Nanobody substitutions against a glyoxalase family protein

The target was a member of the glyoxalase/bleomycin resistance/extradiol dioxygenase family.

Target sequence: MNIAHVALWTRSLDAQVQFWETVFGGRSNDRYVSKNRPGFKSHFITLDDGPTIELMTLPGLPSAPSHPEFVGWAHIAINVGSKAQVDSMAAQAQASGSLLSAPRMTGDGFYEAVIADPDGNRIELVGA

Starting nanobody: EVQLVESGGGLVQAGGSLRLSCVASGIDVKKRFLAWYRQPPGNERDWVATITKLWTLPADSVKGRFTVSRDNAKNTLYLQMNSLEPEDTATYYCWDNETDIWGQGTLVTVSS

The predicted pose of the binder on its target:
Amino acid sequence: MNIAHVALWTRSLDAQVQFWETVFGGRSNDRYVSKNRPGFKSHFITLDDGPTIELMTLPGLPSAPSHPEFVGWAHIAINVGSKAQVDSMAAQAQASGSLLSAPRMTGDGFYEAVIADPDGNRIELVGA
Amino acid sequence: EVQLVESGGGLVQAGGSLRLSCVASGIDVKKRFLAWYRQPPGNERDWVATITKLWTLPADSVKGRFTVSRDNAKNTLYLQMNSLEPEDTATYYCWDNETDIWGQGTLVTVSS
């Protein structure tokens, strides 16, 4: 078994597609427009390896909860290959104001930083 | 009542610059998810640039030439357009992500 894709809801597919292409070098397919669910649109983002990222929108999506921790899916973690790559991407995110947690060694032995996507979702950047 | 009012459009020569404004009422632009779109004559509406709480994201076609910004004190979203090309000719709209409200648009014409 493997994870085929992970998915997120957004009100702005354009912003999310640009984010994944710019920050992670992802490749997007053409926009899908559903005939069965009016107003549903999506993209799939392909990275070098692992599951694809499904970006989805519907009209009238409510805002996410304001509390940063709640019962449910918390984040995704992306292995970016090395500590140096974590540092480089974290520095870029700091310059743009999207860095939520600076690079550090965790108690369980991972080197990671946390960034926010355009909708404020947490993405962990993990190195070696 | 939420309203977005664009201004600053006009005729400009290729290579020139123009700054568009979008004055908001009924919402606070501070930390808000706002965007610029444009509709070229006879074409579909295209995404231009987005500003969110944490991000500024331009479309590839305008990256390096256009800059989106906001002035919280004036409750205004801006689009600074530099190095304008004839293909930038369009009606430019601002859009609020949360309410799905559009402004009426401002026409930009870029002449050769």
């Amino acid at each position: 078994m493997n994870i085929a894709h992970v998915a997120l809801w957004t009100r702005s597919l354009d912003a999310q597609v640009q984010f994944w292409e710019t920050v992670f070098g992802g490749r997007s397919n053409d926009r899908y427009v559903s005939k069965n669910r009016p107003g549903f649109k999506s993209h799939f983002i392909t990275l070098d390896d692992g599951p694809t990222i499904e970006l989805m929108t519907l009209p009238g999506l409510p805002s996410a909860p304001s509390h940063p921790e709640f019962v449910g899916w918390a984040h995704i973690a992306i292995n970016v290959g090395s500590k140096a790559q974590v540092d480089s991407m974290a520095a870029q995110a700091q310059a743009s104001g999207s860095l939520l947690s600076a690079p550090r060694m965790t108690g369980d032995g991972f080197y990671e930083a946390v960034i926010a996507d355009p909708d404020g979702n947490r993405i962990e950047l993990v190195g070696a | 009542e939420v309203q977005l009012v664009e201004s600053g459009g006009g005729l400009v020569q290729a290579g020139g610059s123009l700054r568009l404004s979008c004055v908001a009422s009924g919402i606070d632009v501070k930390k808000r998810f706002l965007a610029w779109y444009r509709q070229p004559p006879g074409n579909e509406r295209d995404w231009v640039a987005t500003i969110t709480k944490l991000w500024t994201l331009p479309a590839d076609s305008v990256k390096g030439r256009f800059t989106v910004s906001r002035d919280n004190a004036k409750n205004t979203l801006y689009l600074q357009m530099n190095s304008l090309e004839p293909e930038d000719t369009a009606t430019y709209y601002c859009w609020d992500n949360e309410t799905d409200i559009w402004g009426q648009g401002t026409l930009v014409t870029v002449s050769s």

The site comprised a helical face of the target (D14 to V23), its neighbours R11 and S12, and the segments Q92 to L100 and A116 to G120. Numbering runs sequentially along each chain, not by an antibody scheme. All structures and binding outcomes here were predicted by computation, not measured.

1. L54Y/T56P/N97E. In the binder's CDR2, L54 lay against target S98 and T56 made no steady contact; N97 in CDR3 touched target R11. In this mutant, the predicted interaction was greatly strengthened, and it became the current lead. Y54 covered target S98, A116 and G120 and made a backbone hydrogen bond to S96, which P56 grazed. E97 formed a salt bridge with target R11. Broader coverage and charge pairing may both have helped.

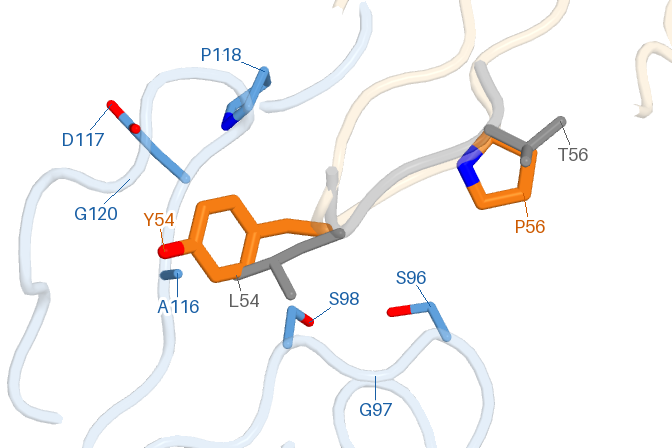
L54Y/T56P beside target S96, S98, A116 and G120, with old side chains gray, new ones orange and target residues blue. Only one of the repeated predictions is pictured each time, with dashes for its possible hydrogen bonds; the text follows the consensus of the predictions, so the two can differ.

2. T50L/P56V/E98H. Binder T50 rested on target A15, while P56 grazed target S96 and E98 grazed R11 and S63. Bottom line: much poorer predicted binding. H98 hydrogen-bonded to target S63, but L50 hardly reached A15, V56 made no steady contact, and framework Y37 lost its hydrogen bond to target D14. The larger leucine may have unsettled the fit.

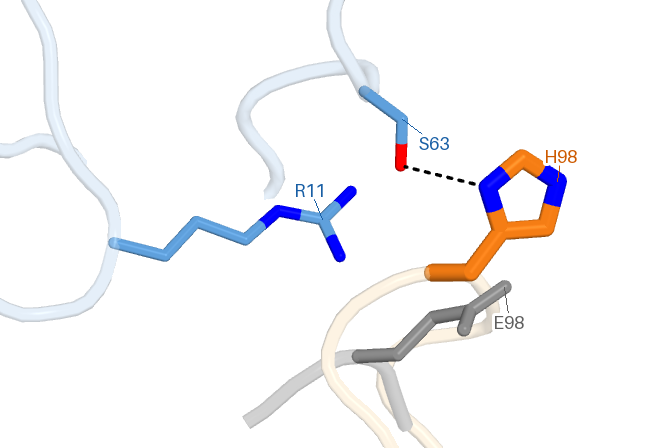
E98H beside target R11 and S63.

3. Y54G/W55R/E97Y. Binder Y54 covered target S98, A116 and G120, W55 nestled among F19, V23, A93 and P118, and E97 paired with R11. This mutant was predicted to bind far less avidly than the current lead. No reliable binding mode emerged, plausibly because two rings and a salt bridge disappeared together.

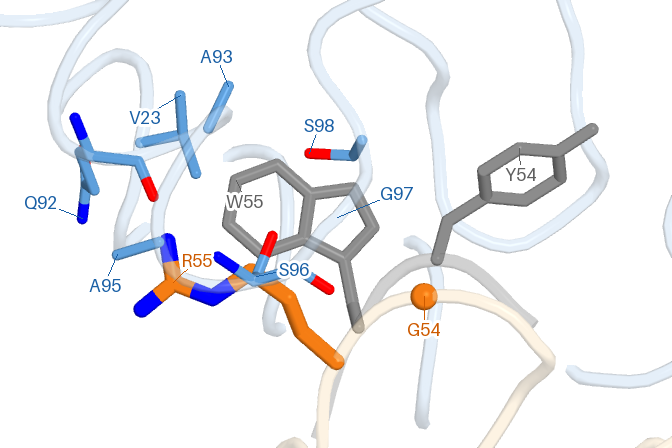
W55R/Y54G laid onto the earlier pose, near target V23, A93, S96 and S98.

4. F33N. Binder F33, in CDR1, contacted target S12, A15 and P118. The mutant gained predicted affinity and became the current lead. N33 only brushed the target, but framework W47 settled against target A15 and binder E97 hydrogen-bonded to target S12. Removing the ring may have let its neighbours seat better.

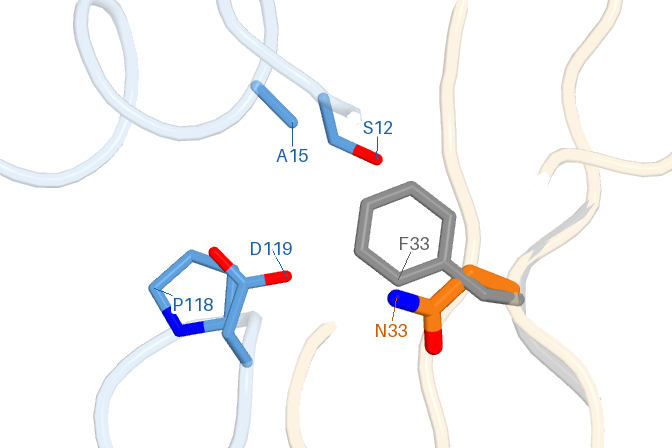
F33N beside target S12, A15, P118 and D119.

5. K30S/N33D/P58S. Binder K30 had no steady contact, N33 brushed target S12, P118 and D119, and P58 grazed Q18. These substitutions shifted predicted binding favorably and were carried forward. Binder Y54 now reached target D119 and binder E98 lay against target R11. However, D33 sat near the like-charged target D119, and binder E97 lost its salt bridge, so the contacts did not clearly explain the gain.

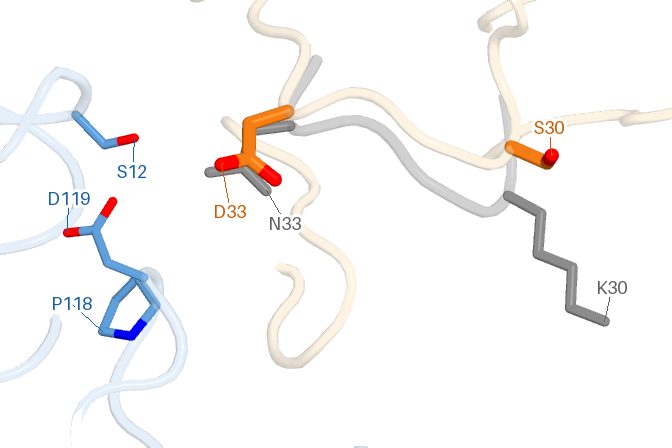
N33D/K30S with target S12, P118 and D119.

6. Y54K. Binder Y54 lay across target S98, A116, D119 and G120. With lysine there, predicted affinity was much lower. The complex could not be modelled with confidence, suggesting that a flexible, charged chain could not replace the flat ring, even near an aspartate.

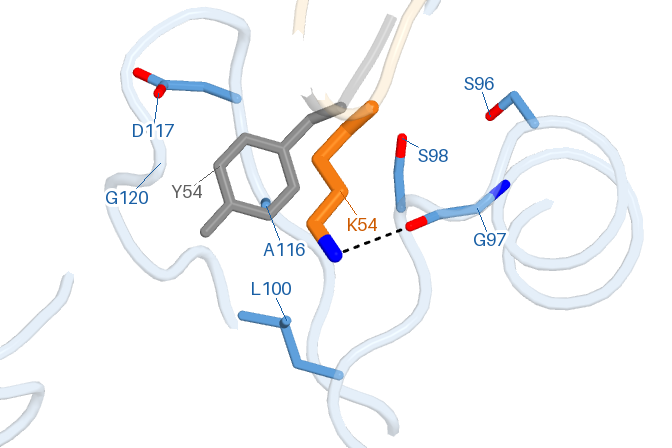
Y54K beside target S96, S98, A116 and G120.

7. L57R. Binder L57, in CDR2, sat against target A15, F19 and P118. In this mutant, the predicted interaction was severely weakened. No dependable pose was found, probably because a long, charged side chain suited this nonpolar patch badly.

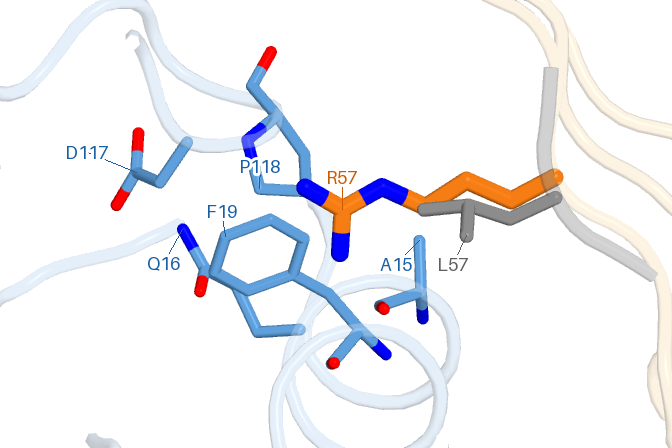
L57R laid onto the earlier pose, near target A15, F19 and P118.

8. D33P/P56D/L57I. Binder D33 was near target D119, P56 grazed S96, and L57 touched A15, F19 and P118. Bottom line: predicted binding was about the same, and the current lead stayed. P33 brushed target S12, D56 made no steady contact, and I57 held A15 and P118 while trading F19 for Q18. Isoleucine's similar size and nonpolar character probably preserved the fit.

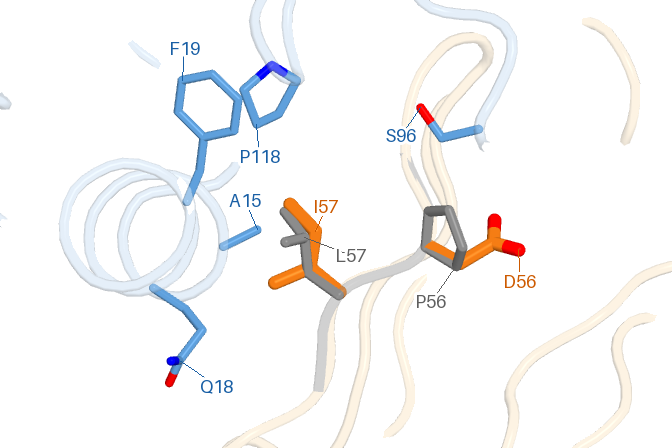
L57I/P56D beside target A15, Q18, F19, S96 and P118.

9. T50V/A59R/E98Q. Binder T50 touched target A15, A59 grazed Q18, and E98 lay against R11. This mutant was expected to bind much less avidly than the current lead. V50 and R59 kept the old contacts, but Q98 hardly reached target R11, and binder T52 lost its hydrogen bond to the backbone of target P118. These losses may have outweighed the restored salt bridge from binder E97.

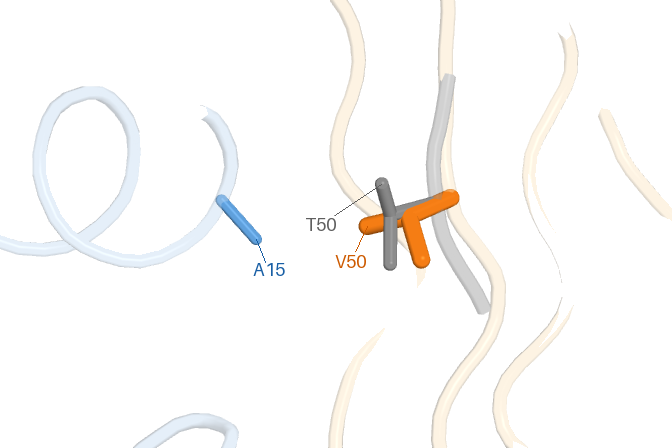
T50V beside target A15.

10. W55S/L57P/E98D. Binder W55 hydrogen-bonded to target S98 and the A116 backbone, and shared target F19 and P118 with L57; binder E98 touched target R11. The mutant lost much of its predicted affinity. Its placement was uncertain, probably because serine could not fill the tryptophan's space and proline constrained the backbone.

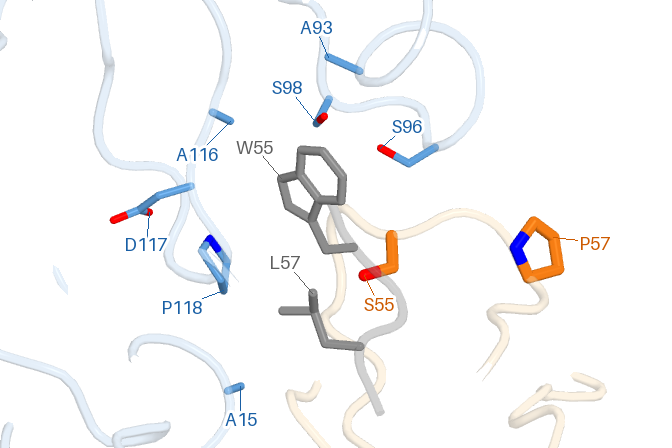
W55S/L57P laid onto the earlier pose, near target A15, S98, A116 and P118.

11. L57F. Binder L57 occupied the patch formed by target A15, F19 and P118. Phenylalanine shifted predicted binding very unfavorably. F57 kept target F19 and P118 but left A15 for Q18 and T22. Nonpolar character alone seemed insufficient, and the ring was probably the wrong size or shape.

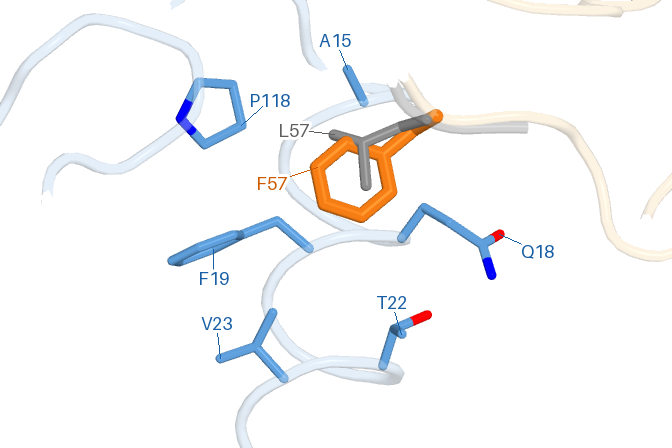
L57F beside target A15, Q18, F19, T22 and P118.

12. Y54M/L57Y/E97V. Binder Y54 spanned target S98 to G120 across the A116 surface, L57 touched A15, F19 and P118, and E97 hydrogen-bonded to S12. With these substitutions, predicted affinity was far lower. Y57 kept the leucine's partners, but M54 touched only target A116 and V97 only R11. Binder T52 and W55 lost their hydrogen bonds, suggesting that CDR2 had loosened as a whole.

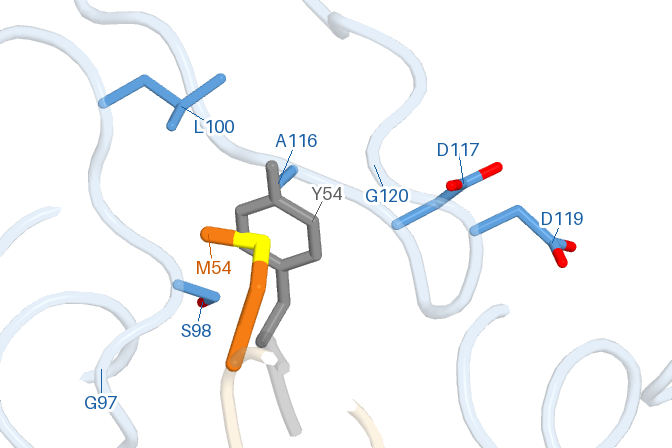
Y54M beside target S98, A116, D119 and G120.

13. Y54L. Binder Y54 covered target S98, A116, D119 and G120, with a backbone hydrogen bond to S96. In this reversion to the starting residue, the predicted interaction was greatly weakened. No trustworthy pose remained, implying that the current lead depended on the ring and that Y54 had contributed to the gain in mutant 1.

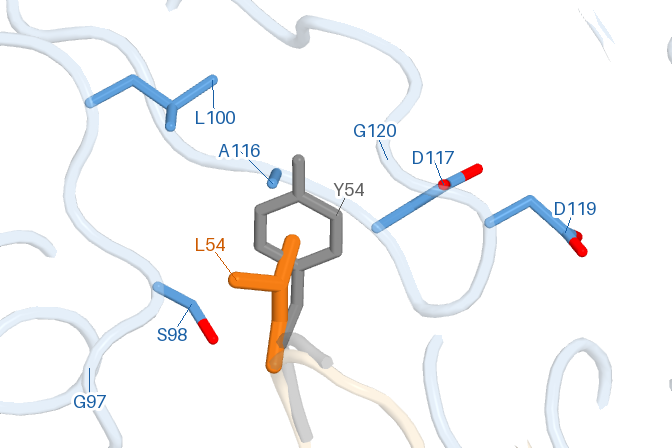
Y54L beside target S98, A116, D119 and G120.

14. D33Y. Binder D33 lay close to the like charge of target D119. Bottom line: much poorer predicted binding. Y33 pressed against target D119, and binder E97 regained its salt bridge to R11, so the contacts did not account for the loss. Together with F33N, the result suggested that a bulky ring was unwelcome here.

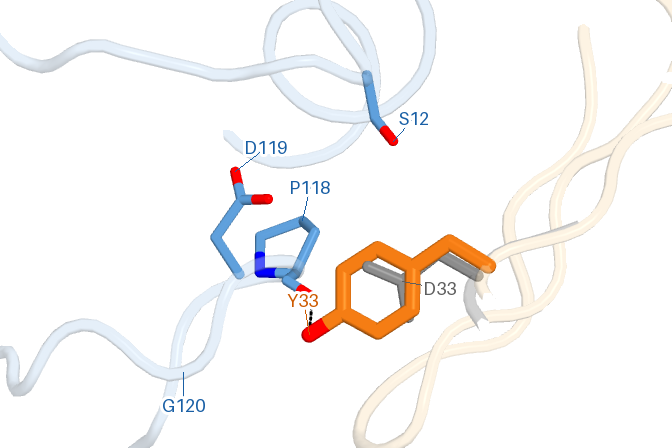
D33Y beside target S12, P118 and D119.

15. T52S/L57R/E97G. Binder T52 hydrogen-bonded to the backbone of target P118, L57 touched A15, F19 and P118, and E97 engaged R11 and S12. This mutant was predicted to bind far less avidly than the current lead. It could not be placed reliably. L57R had done the same alone, so little could be inferred about the other substitutions.

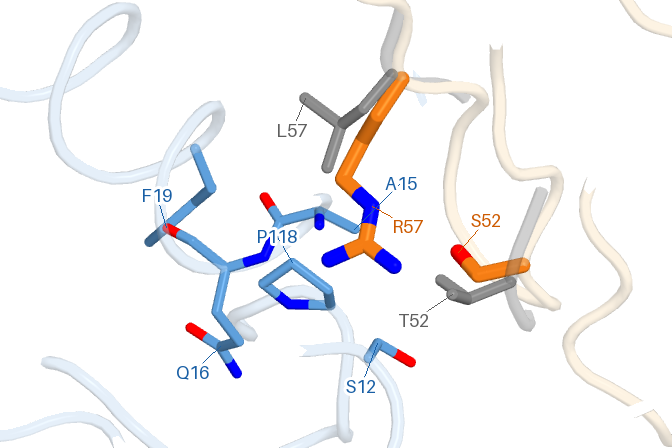
L57R/T52S laid onto the earlier pose, near target A15, F19 and P118.

16. Y54F. The ring of binder Y54 rested on target S98, A116, D119 and G120. The mutant roughly kept its predicted affinity, and the current lead was retained. F54 reproduced those contacts and the backbone hydrogen bond to target S96, suggesting that the ring mattered and the hydroxyl was dispensable.

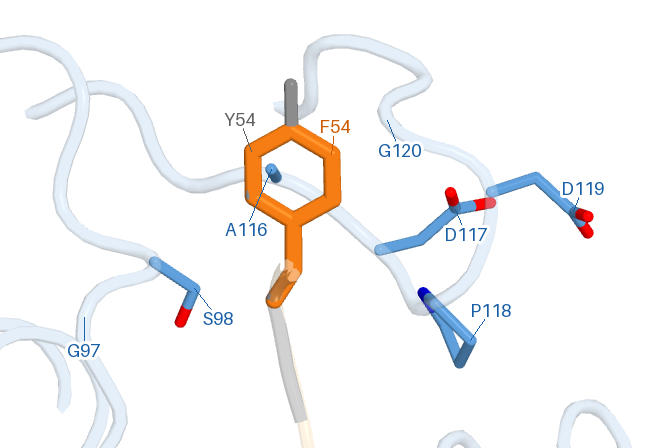
Y54F beside target S98, A116, D119 and G120.

17. T50W/W55N/S58L. Binder T50 touched target A15, W55 lay among F19, V23, A93 and P118, and S58 grazed Q18. These substitutions shifted predicted binding sharply for the worse. No convincing complex formed in the model. Crowding at binder position 50 and a cavity at 55 were both plausible causes.

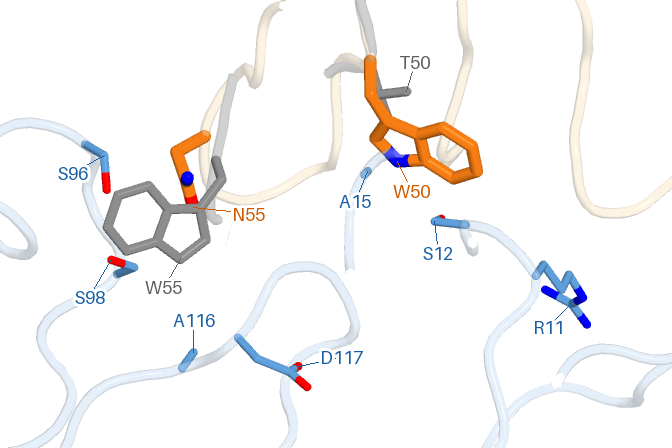
W55N/T50W laid onto the earlier pose, near target A15, S96, S98 and A116.

18. Y54K/W55N/P56T. Binder Y54 and W55 both contacted target S96 and S98, while P56 grazed S96. With these substitutions in place, predicted affinity was much lower. The binding mode was unresolved, as with Y54K alone, so the loss could not be assigned specifically to W55N or P56T.

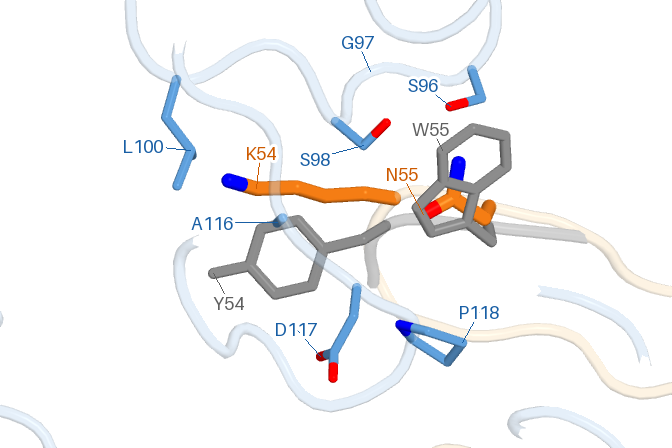
W55N/Y54K laid onto the earlier pose, near target S96, S98, A116 and P118.

The best design was mutant 5, carrying K30S/F33D/L54Y/T56P/P58S/N97E. Its interface was modelled with confidence, and it was predicted to bind far better than the starting nanobody.

Final sequence: EVQLVESGGGLVQAGGSLRLSCVASGIDVSKRDLAWYRQPPGNERDWVATITKYWPLSADSVKGRFTVSRDNAKNTLYLQMNSLEPEDTATYYCWDEETDIWGQGTLVTVSS

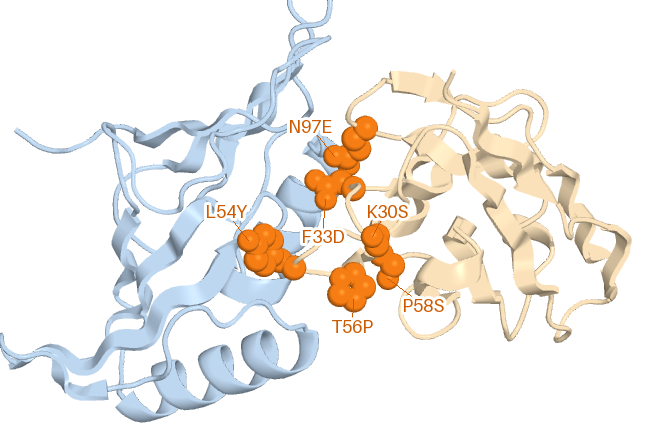
The final complex, with the target pale blue, the binder pale orange and side chains that differ from the start as orange spheres.

The predictions favored an interface carried by the binder's CDR2. Position 54 needed an aromatic ring, Y or F, over target S98, A116 and G120. W55 made the broadest contact, including target F19, V23 and P118; every mutant lacking it fared badly, although it was never replaced alone. Position 57 suited a medium aliphatic side chain, L or probably I, against target A15 and P118.

Around this core, the favored design kept binder T50 on target A15, T52 bonded to the P118 backbone, and framework Y37, W47 and D60 along target D14 to Q18. Binder E97 and E98 faced target R11, though a salt bridge there did not reliably accompany better predicted binding. Smaller residues such as N or D suited binder position 33. The predictions argued against aromatic rings at 33 or 57, arginine at 57, and lysine or leucine at 54.